A histidine, with a ring that can both share hydrogen bonds and lie against nonpolar groups, sits near the middle of this site on a DUF4126 domain-containing protein from Curtobacterium. To one side runs a hydrophobic stretch of helix, and to the other lie several arginines. A 78-residue minibinder meets this surface mainly through its second helix. All structures and effects on binding described here come from a prediction model, not from laboratory tests.

Target sequence: MERNVNLLSWIDLVTGGLLAGHGITTVRRTPLRARAQQMQRRGFEPGVPHALGIPALQVVSGLGLATAAVRRAHGSNLIGIGSAIAATALGGTRLVIDLEDGSVTNTTGGAAALTLAGVLRLLTSTRGRPVARVLALGAAAAAITFEAARRRRVLCSRSH

Starting binder sequence: SDELKKLSKAAKKLFAKAMKVAGDDEDLRDEAYGLHFVILMALILFENDDSDEERKKRAKKVKKAMKALSDFIDEHEN

Folding the sequences together gives this model.
């Protein structure tokens, strides 16, 4: 019991810190216009909302996971659950599009690790609450499916 | 005293070098973050003091993950 709580806290702290750091670095190092153009080239339209939204989501969800780690949240924590849904969606979307593109790279391993960390937090936070678990996992899966499917349609329309 | 702390420090140094090599290239920064994350997860998830066999497995996985980041650095310095 104590070992599992300590392990989860370390996972949340590392995941949260790296995710927030990644989002901050993106905003500081890459201009919005360049990020928006990159998002559009990759099939994420509209470019500007994704270029703002993804780093913002990385920072907010990363800080939320780090907060959960510091408070050593063992049970239900709404901030922890919301942050974990976002982390799962971010990692899962990257994982799915990498596999669809046949472009398995060094980012794919990181995306898989992020997804697993998010799912682990969700399963832990929803233990004994099957309705909350289904809703939380369903929300993450829906976000992944929506973004990946939308991107696929955008890219397909460009082939004409 | 803790081997975990020493390996974590070494991983942080490799990550800092990888970020310097990546510079302003957002794709390379994404790869460096991914590789660093895999190293830190390997350190956390596979820490097991129950047997010599599990410790060897853990060390092997950490070494493999760190080598991947080191290879990334070598590939992009030139």
């Amino acid at each position: 019991m104590e070992r599992n709580v300590n392990l989860l806290s370390w996972i949340d702290l590392v995941t949260g810190g790296l995710l927030a750091g990644h989002g901050i670095t993106t905003v500081r190092r890459t201009p919005l216009r360049a990020r928006a153009q990159q998002m559009q080239r990759r099939g994420f339209e509209p470019g500007v909302p994704h270029a703002l939204g993804i780093p913002a989501l990385q920072v907010v969800s990363g800080l939320g996971l780090a907060t959960a780690a510091v408070r050593r949240a063992h049970g239900s924590n709404l901030i922890g659950i919301g942050s974990a849904i976002a982390a799962t969606a971010l990692g899962g979307t990257r994982l799915v599009i990498d596999l669809e593109d046949g472009s398995v790279t060094n980012t794919t391993g990181g995306a898989a690790a992020l997804t697993l960390a998010g799912v682990l937090r969700l399963l832990t936070s929803t233990r004994g609450r099957p309705v909350a678990r289904v809703l939380a996992l369903g929300a993450a899966a829906a976000a992944i499916t929506f973004e990946a499917a939308r991107r696929r349609r955008v890219l397909c329309s460009r082939s004409h | 005293s803790d081997e975990l702390k020493k390996l974590s420090k070494a991983a942080k140094k490799l990550f800092a070098k990888a970020m310097k090599v990546a510079g302003d290239d957002e794709d390379l920064r994404d790869e460096a973050y991914g590789l660093h994350f895999v190293i830190l997860m390997a350190l956390i998830l596979f820490e097991n003091d129950d047997s010599d066999e599990e410790r060897k497995k853990r060390a092997k996985k950490v070494k493999k993950a760190m080598k991947a980041l080191s290879d990334f650095i070598d590939e992009h310095e030139n």

Each trial makes a substitution in the binder and is compared with the baseline, the best design up to that point.

## Trial 1: F37V

The binder's F37 lies among target residues V14, T15, L18, G110, A113 and L114. Can valine, also hydrophobic, stand in for it? Predicted binding is reduced, and the binder has no reliable placement on the target. Valine is probably too short to fill a hollow that the phenyl ring spans from one target helix to another.

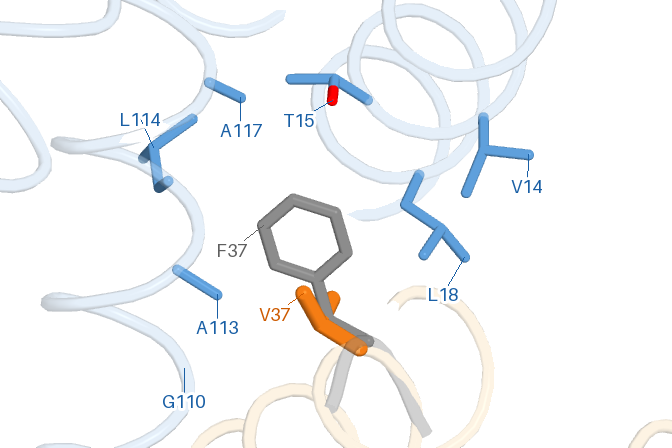
F37V laid onto the earlier pose, with the old side chain gray, the new one orange and target residues, including V14, L18 and L114, blue. In every panel, a dashed line is a polar contact in that particular model; only those that persist from model to model count as bonds in the text.

## Trial 2: F37S

What if serine takes the place of F37 in that same hollow? Predicted binding is greatly reduced, and no dependable arrangement of the complex emerges. Serine is smaller than valine and polar too, so the steeper loss suggests that both bulk and hydrophobicity count here.

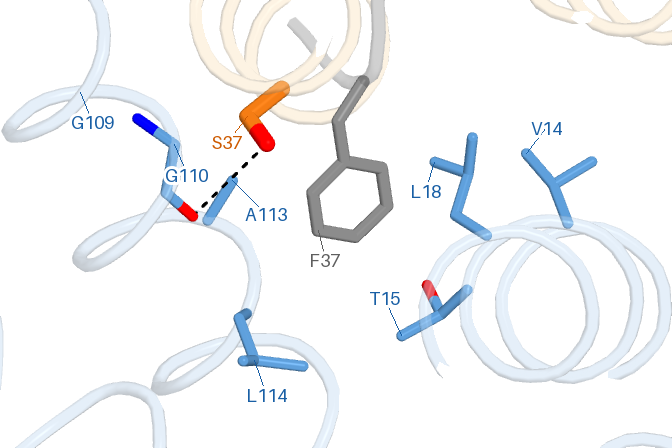
F37S among target residues including V14, T15, L18 and A113.

## Trial 3: Y33S

The binder's Y33 rests against the target's L18, G21 and H22, and hydrogen bonds to T25 and the backbone of G21. Is serine, a hydroxyl without the ring, enough? The result is sharply reduced predicted binding, with the binder's position uncertain. Serine likely neither covers the ring's surface nor reaches the same partners.

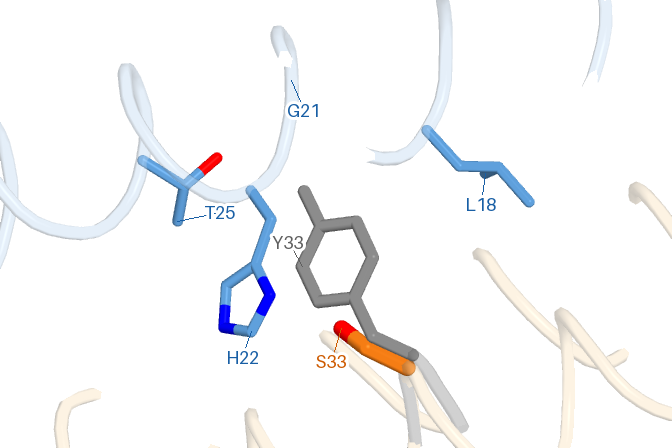
Y33S laid onto the earlier pose beside the target's L18, G21, H22 and T25.

## Trial 4: L40Y

The binder's L40 touches V14 and L18 of the target. How does the larger tyrosine fare there? It reduces predicted binding, leaving a complex too uncertain for contacts to be read. A rigid ring with a polar tip may be a poor match for these aliphatic side chains.

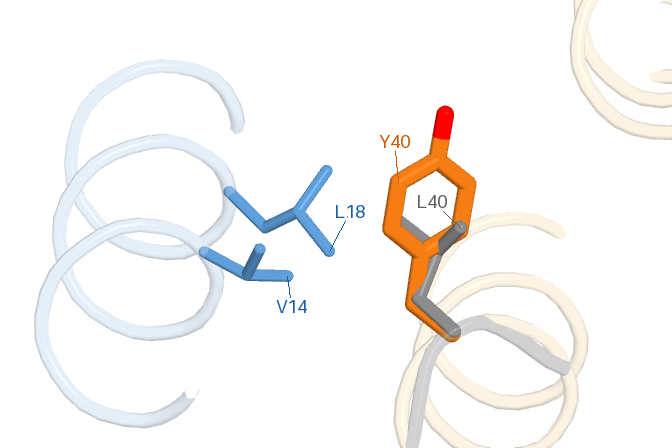
L40Y next to the target's V14 and L18.

## Trial 5: D27A

At the polar end of the site, the binder's D27 forms a hydrogen bond with target Q38 and a salt bridge with target R42. What comes of trading it for alanine, a better helix former? Predicted binding is greatly reduced, and the binder finds no clear placement. Any benefit to the helix seems outweighed by losing the carboxylate that pairs with the arginine.

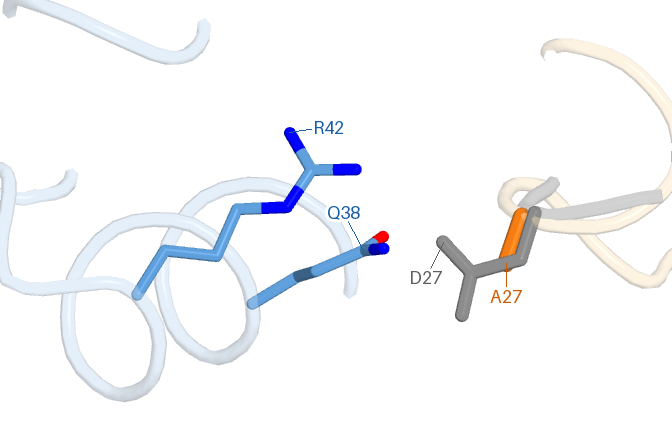
D27A with the target's Q38 and R42.

## Trial 6: E31H

The binder's E31 hydrogen bonds to target N106 and lies against both N106 and T107. Can histidine, which also forms hydrogen bonds, do that job? Here predicted binding is strongly reduced, with no trustworthy model of the complex. The ring has a different reach and lacks the negative charge, and either difference could matter.

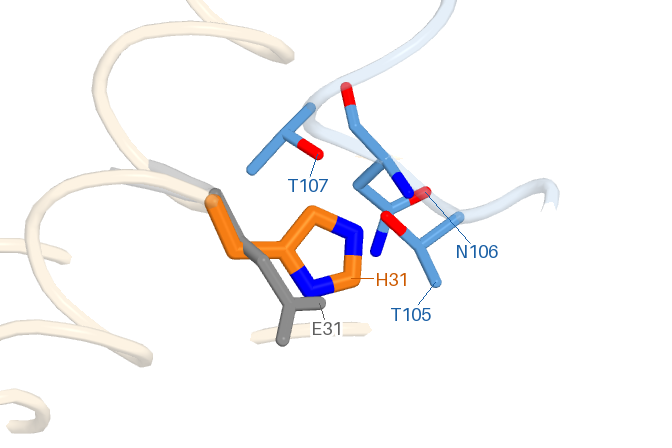
E31H laid onto the earlier pose near the target's T105, N106 and T107.

## Trial 7: E31L

Would leucine, offering only nonpolar surface, suit the place E31 occupies against target N106 and T107? Predicted binding is again greatly reduced, and the binder's placement is unresolved. Taken with the histidine result, this suggests that the position depends on glutamate's flexible chain and charged tip more than on bulk.

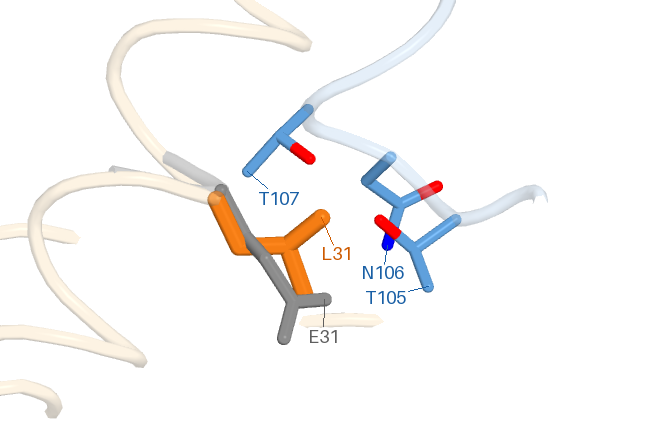
E31L laid onto the earlier pose near the target's T105, N106 and T107.

## Trial 8: Y33F

Phenylalanine keeps the ring that Y33 sets against target L18, G21 and H22, but has no hydroxyl for the bonds to G21 and T25. Which way does the balance tip? Predicted binding is improved, and Y33F enters the baseline. In this model the ring's steady contact is with H22. A partly buried hydroxyl must shed water, and its hydrogen bonds may not have repaid that cost. Set beside Y33S, the result points to the ring as the useful part.

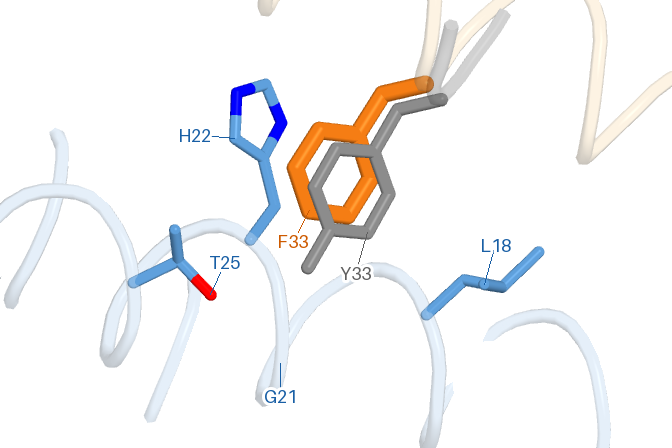
Y33F against the target's L18, G21, H22 and T25.

## Trial 9: F33W

With the binder's F33 leaning on target H22, what does a bigger aromatic group bring? Tryptophan leaves predicted binding greatly reduced. Yet it touches target L18, G21 and H22, and the binder's D24 gains a salt bridge with target R29. These contacts do not explain the loss, though the larger ring may fit only with strain.

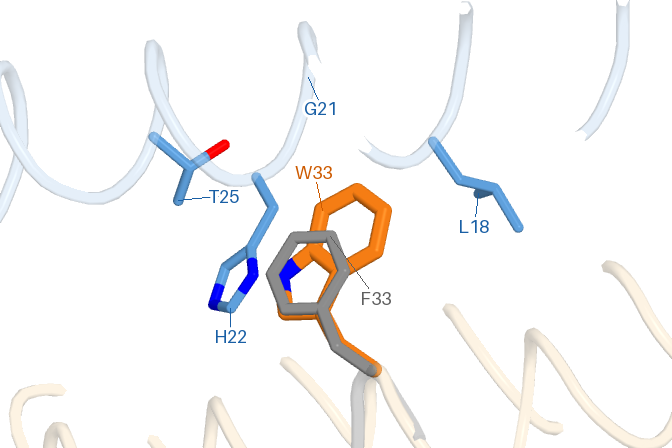
F33W against the target's L18, G21, H22 and T25.

## Trial 10: V38A

The binder's V38 touches only G109 of the target. Does trimming it to alanine matter? Predicted binding is sharply reduced, and the complex cannot be modelled with assurance. Glycine has no side chain, so the binder probably has to supply the volume that closes the gap, and alanine falls short.

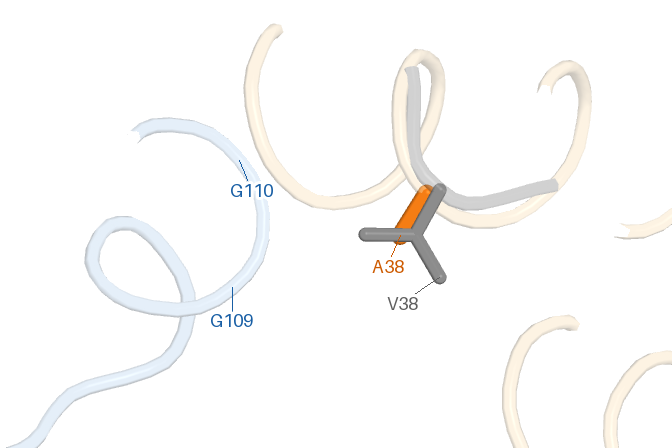
V38A facing the target's G109 and G110.

## Trial 11: N48D

In the loop after the second helix, the binder's N48 touches target L7 and makes a backbone hydrogen bond to target R3. What does a negative charge do so near that arginine? It reduces predicted binding. D48 holds no lasting contact, and its neighbours rearrange: the binder's E47 and D49 gain salt bridges to R3 as D50 loses its own, while I44 exchanges target V14 for L7. Another acid in an already acidic loop may shift this end of the binder unfavorably.

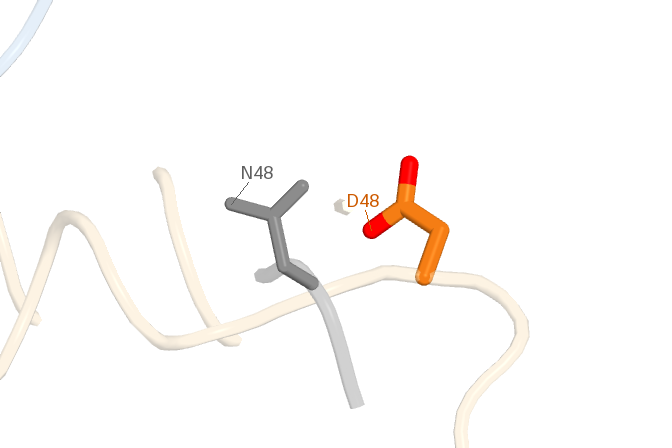
N48D with the old binder laid onto the new pose and no target residue close enough to draw.

## Trial 12: D50P

The binder's D50, in the same loop, forms a salt bridge with target R3. What happens when proline replaces it? The substitution improves predicted binding and joins Y33F in the baseline. P50 has no persistent contact with the target, so its contacts do not explain the gain. Proline restricts the backbone and may steady the loop in a useful shape.

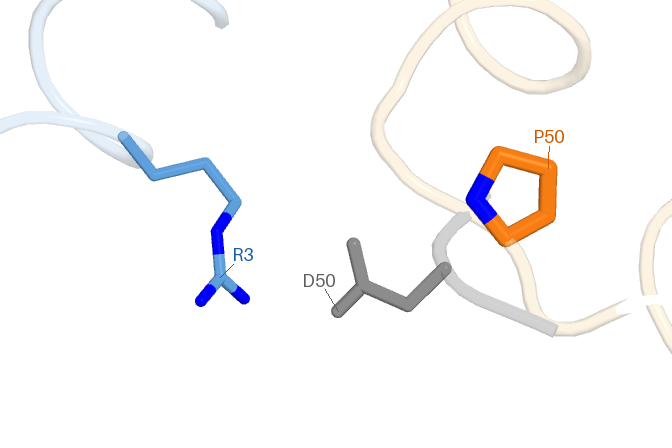
D50P near the target's R3.

## Trial 13: D49A

In this baseline it is the binder's D49 that pairs with target R3. Can that acid give way to alanine? Predicted binding is reduced, and A49 does not steadily engage the target. With D50 already replaced, the loop plausibly relies on D49 to hold the arginine.

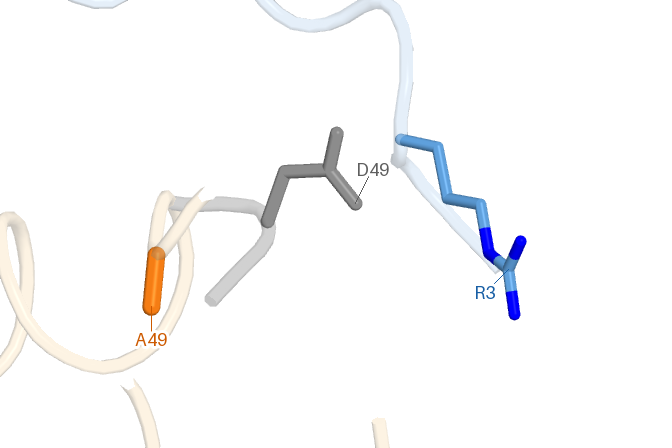
D49A near the target's R3.

## Trial 14: F33P

The binder's F33 now lies against target L18, G21, H22 and T25. How does proline behave at this position? Predicted binding is greatly reduced, with no credible placement of the binder. Proline removes the aromatic ring and, lacking a backbone amide hydrogen, probably also distorts the helix that carries most of the interface.

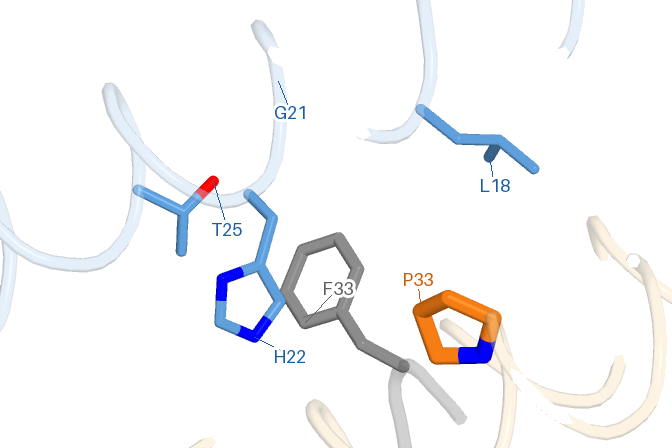
F33P with the target's L18, G21, H22 and T25.

## Trial 15: M41V

The binder's M41 reaches across to target I11. Will the more compact valine serve? The outcome is strongly reduced predicted binding and an ill-defined complex. Valine is shorter and branches close to the backbone, so it likely cannot reach where the long, flexible methionine does.

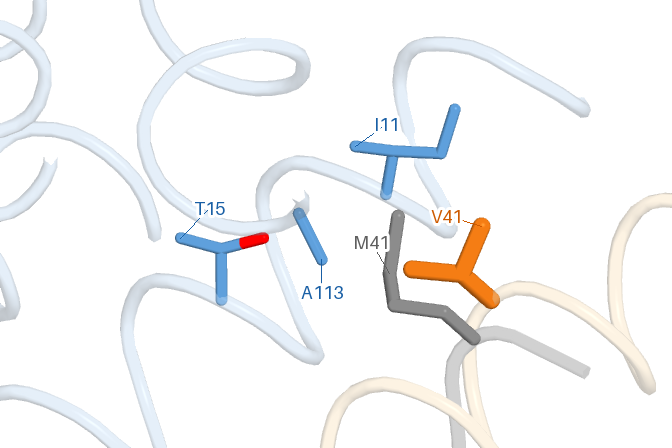
M41V near the target's I11, T15 and A113.

## Trial 16: E26K

The binder's E26 rests against target Q38 without forming a salt bridge. Does its charge matter, then, when lysine reverses it? Predicted binding is greatly reduced, and the binder's position becomes uncertain. The target's R35 and R42 are nearby, so repulsion is a reasonable explanation, since charges act even without direct contact.

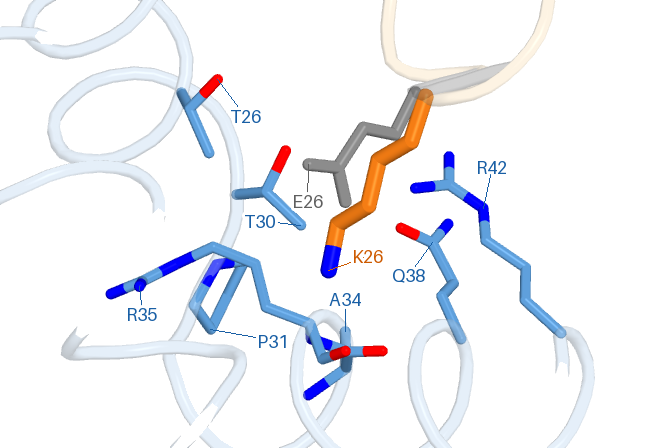
E26K laid onto the earlier pose among target residues including R35, Q38 and R42.

## Trial 17: D27H

The binder's D27 still pairs with target R42. Can histidine, polar but mostly neutral, take over? Predicted binding is reduced. H27 keeps no regular target contact, and the binder's D30 also loses a salt bridge to R42. As with alanine, the missing negative charge is the likely cause.

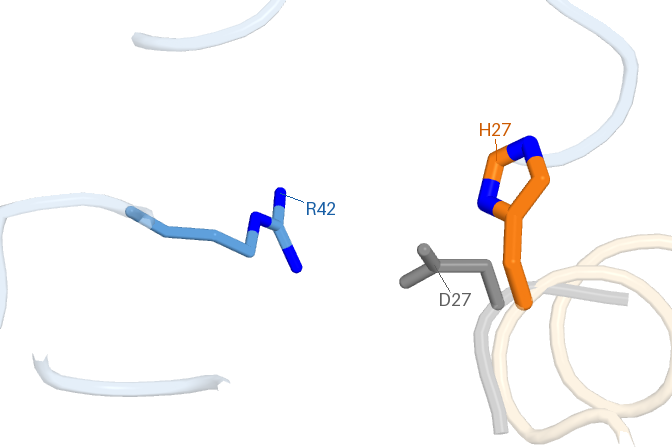
D27H beside the target's R42.

## Trial 18: R29I

The binder's R29 hydrogen bonds to target T30 and lies against an arginine with the same number, the target's R29. What does isoleucine make of this spot? Predicted binding is improved, and R29I is carried forward. I29 nestles against target T25 and R29. The binder's M19 now touches that arginine and makes a backbone hydrogen bond to it, while the binder's E26 moves from target Q38 to R35. Relief of repulsion between like charges, together with the new nonpolar contact, probably outweighs the lost bond to T30.

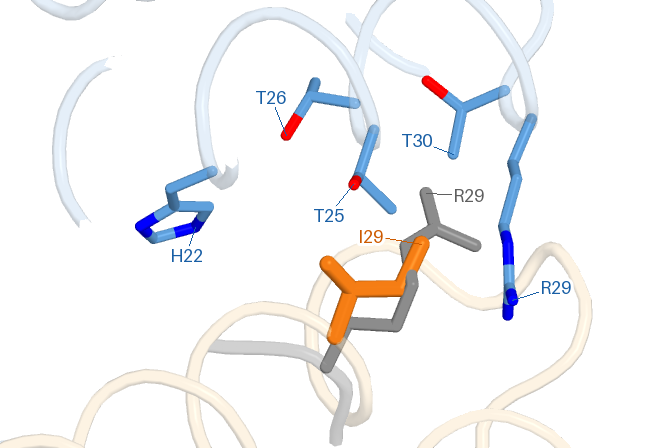
R29I among target residues including T25, R29 and T30.

## Trial 19: L40I

The binder's L40 still meets target V14 and L18. Does its isomer, isoleucine, make a difference? Predicted binding is essentially unchanged, so the baseline keeps leucine. I40 touches the same residues, although the binder's F33 loses contact with L18. Given the tyrosine result, a medium aliphatic side chain seems to matter more than where it branches.

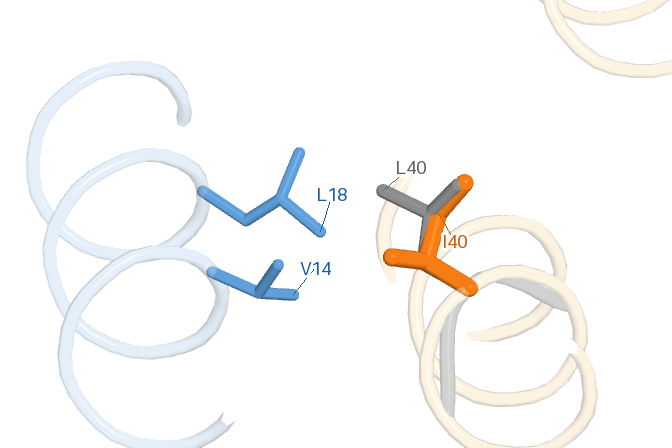
L40I next to the target's V14 and L18.

## The design and its target

The best design overall is R29I/Y33F/D50P. Its predicted binding is greatly improved over the start, and its interface is modelled with confidence.

Final binder sequence: SDELKKLSKAAKKLFAKAMKVAGDDEDLIDEAFGLHFVILMALILFENDPSDEERKKRAKKVKKAMKALSDFIDEHEN

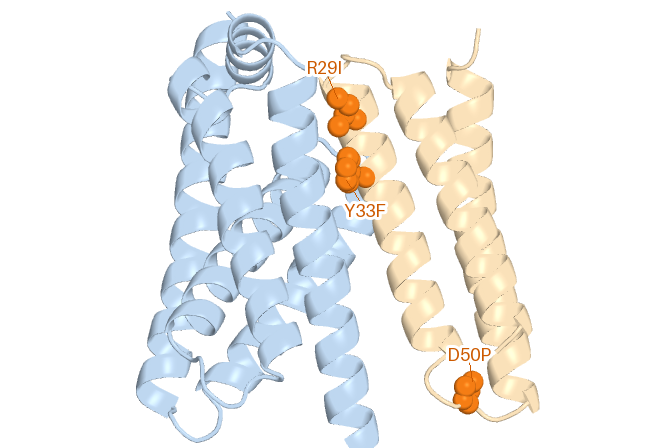
The whole final complex, with the target pale blue, the binder pale orange and the side chains of R29I/Y33F/D50P as orange spheres.

So what does this target want from a binder? The predictions favor a helix with a closely fitted hydrophobic face. On the binder, that means phenylalanine at 37 for the hollow between target helices, phenylalanine at 33 against target H22, valine at 38 opposite target G109, methionine at 41 reaching target I11, and leucine or isoleucine at 40.

Around that face, they favor acids at binder positions 26 and 27 near the target's R35 and R42, glutamate at 31 for target N106, and an uncharged isoleucine at 29 beside target R29. In the following loop, the preferred set is N48, D49 and P50, with D49 holding target R3.

The predictions argue against shrinking the central hydrophobic side chains, putting larger rings at 33 or 40, placing proline at 33 within the helix, removing the acids at 27, 31 or 49, and facing the target's arginines with positive charge.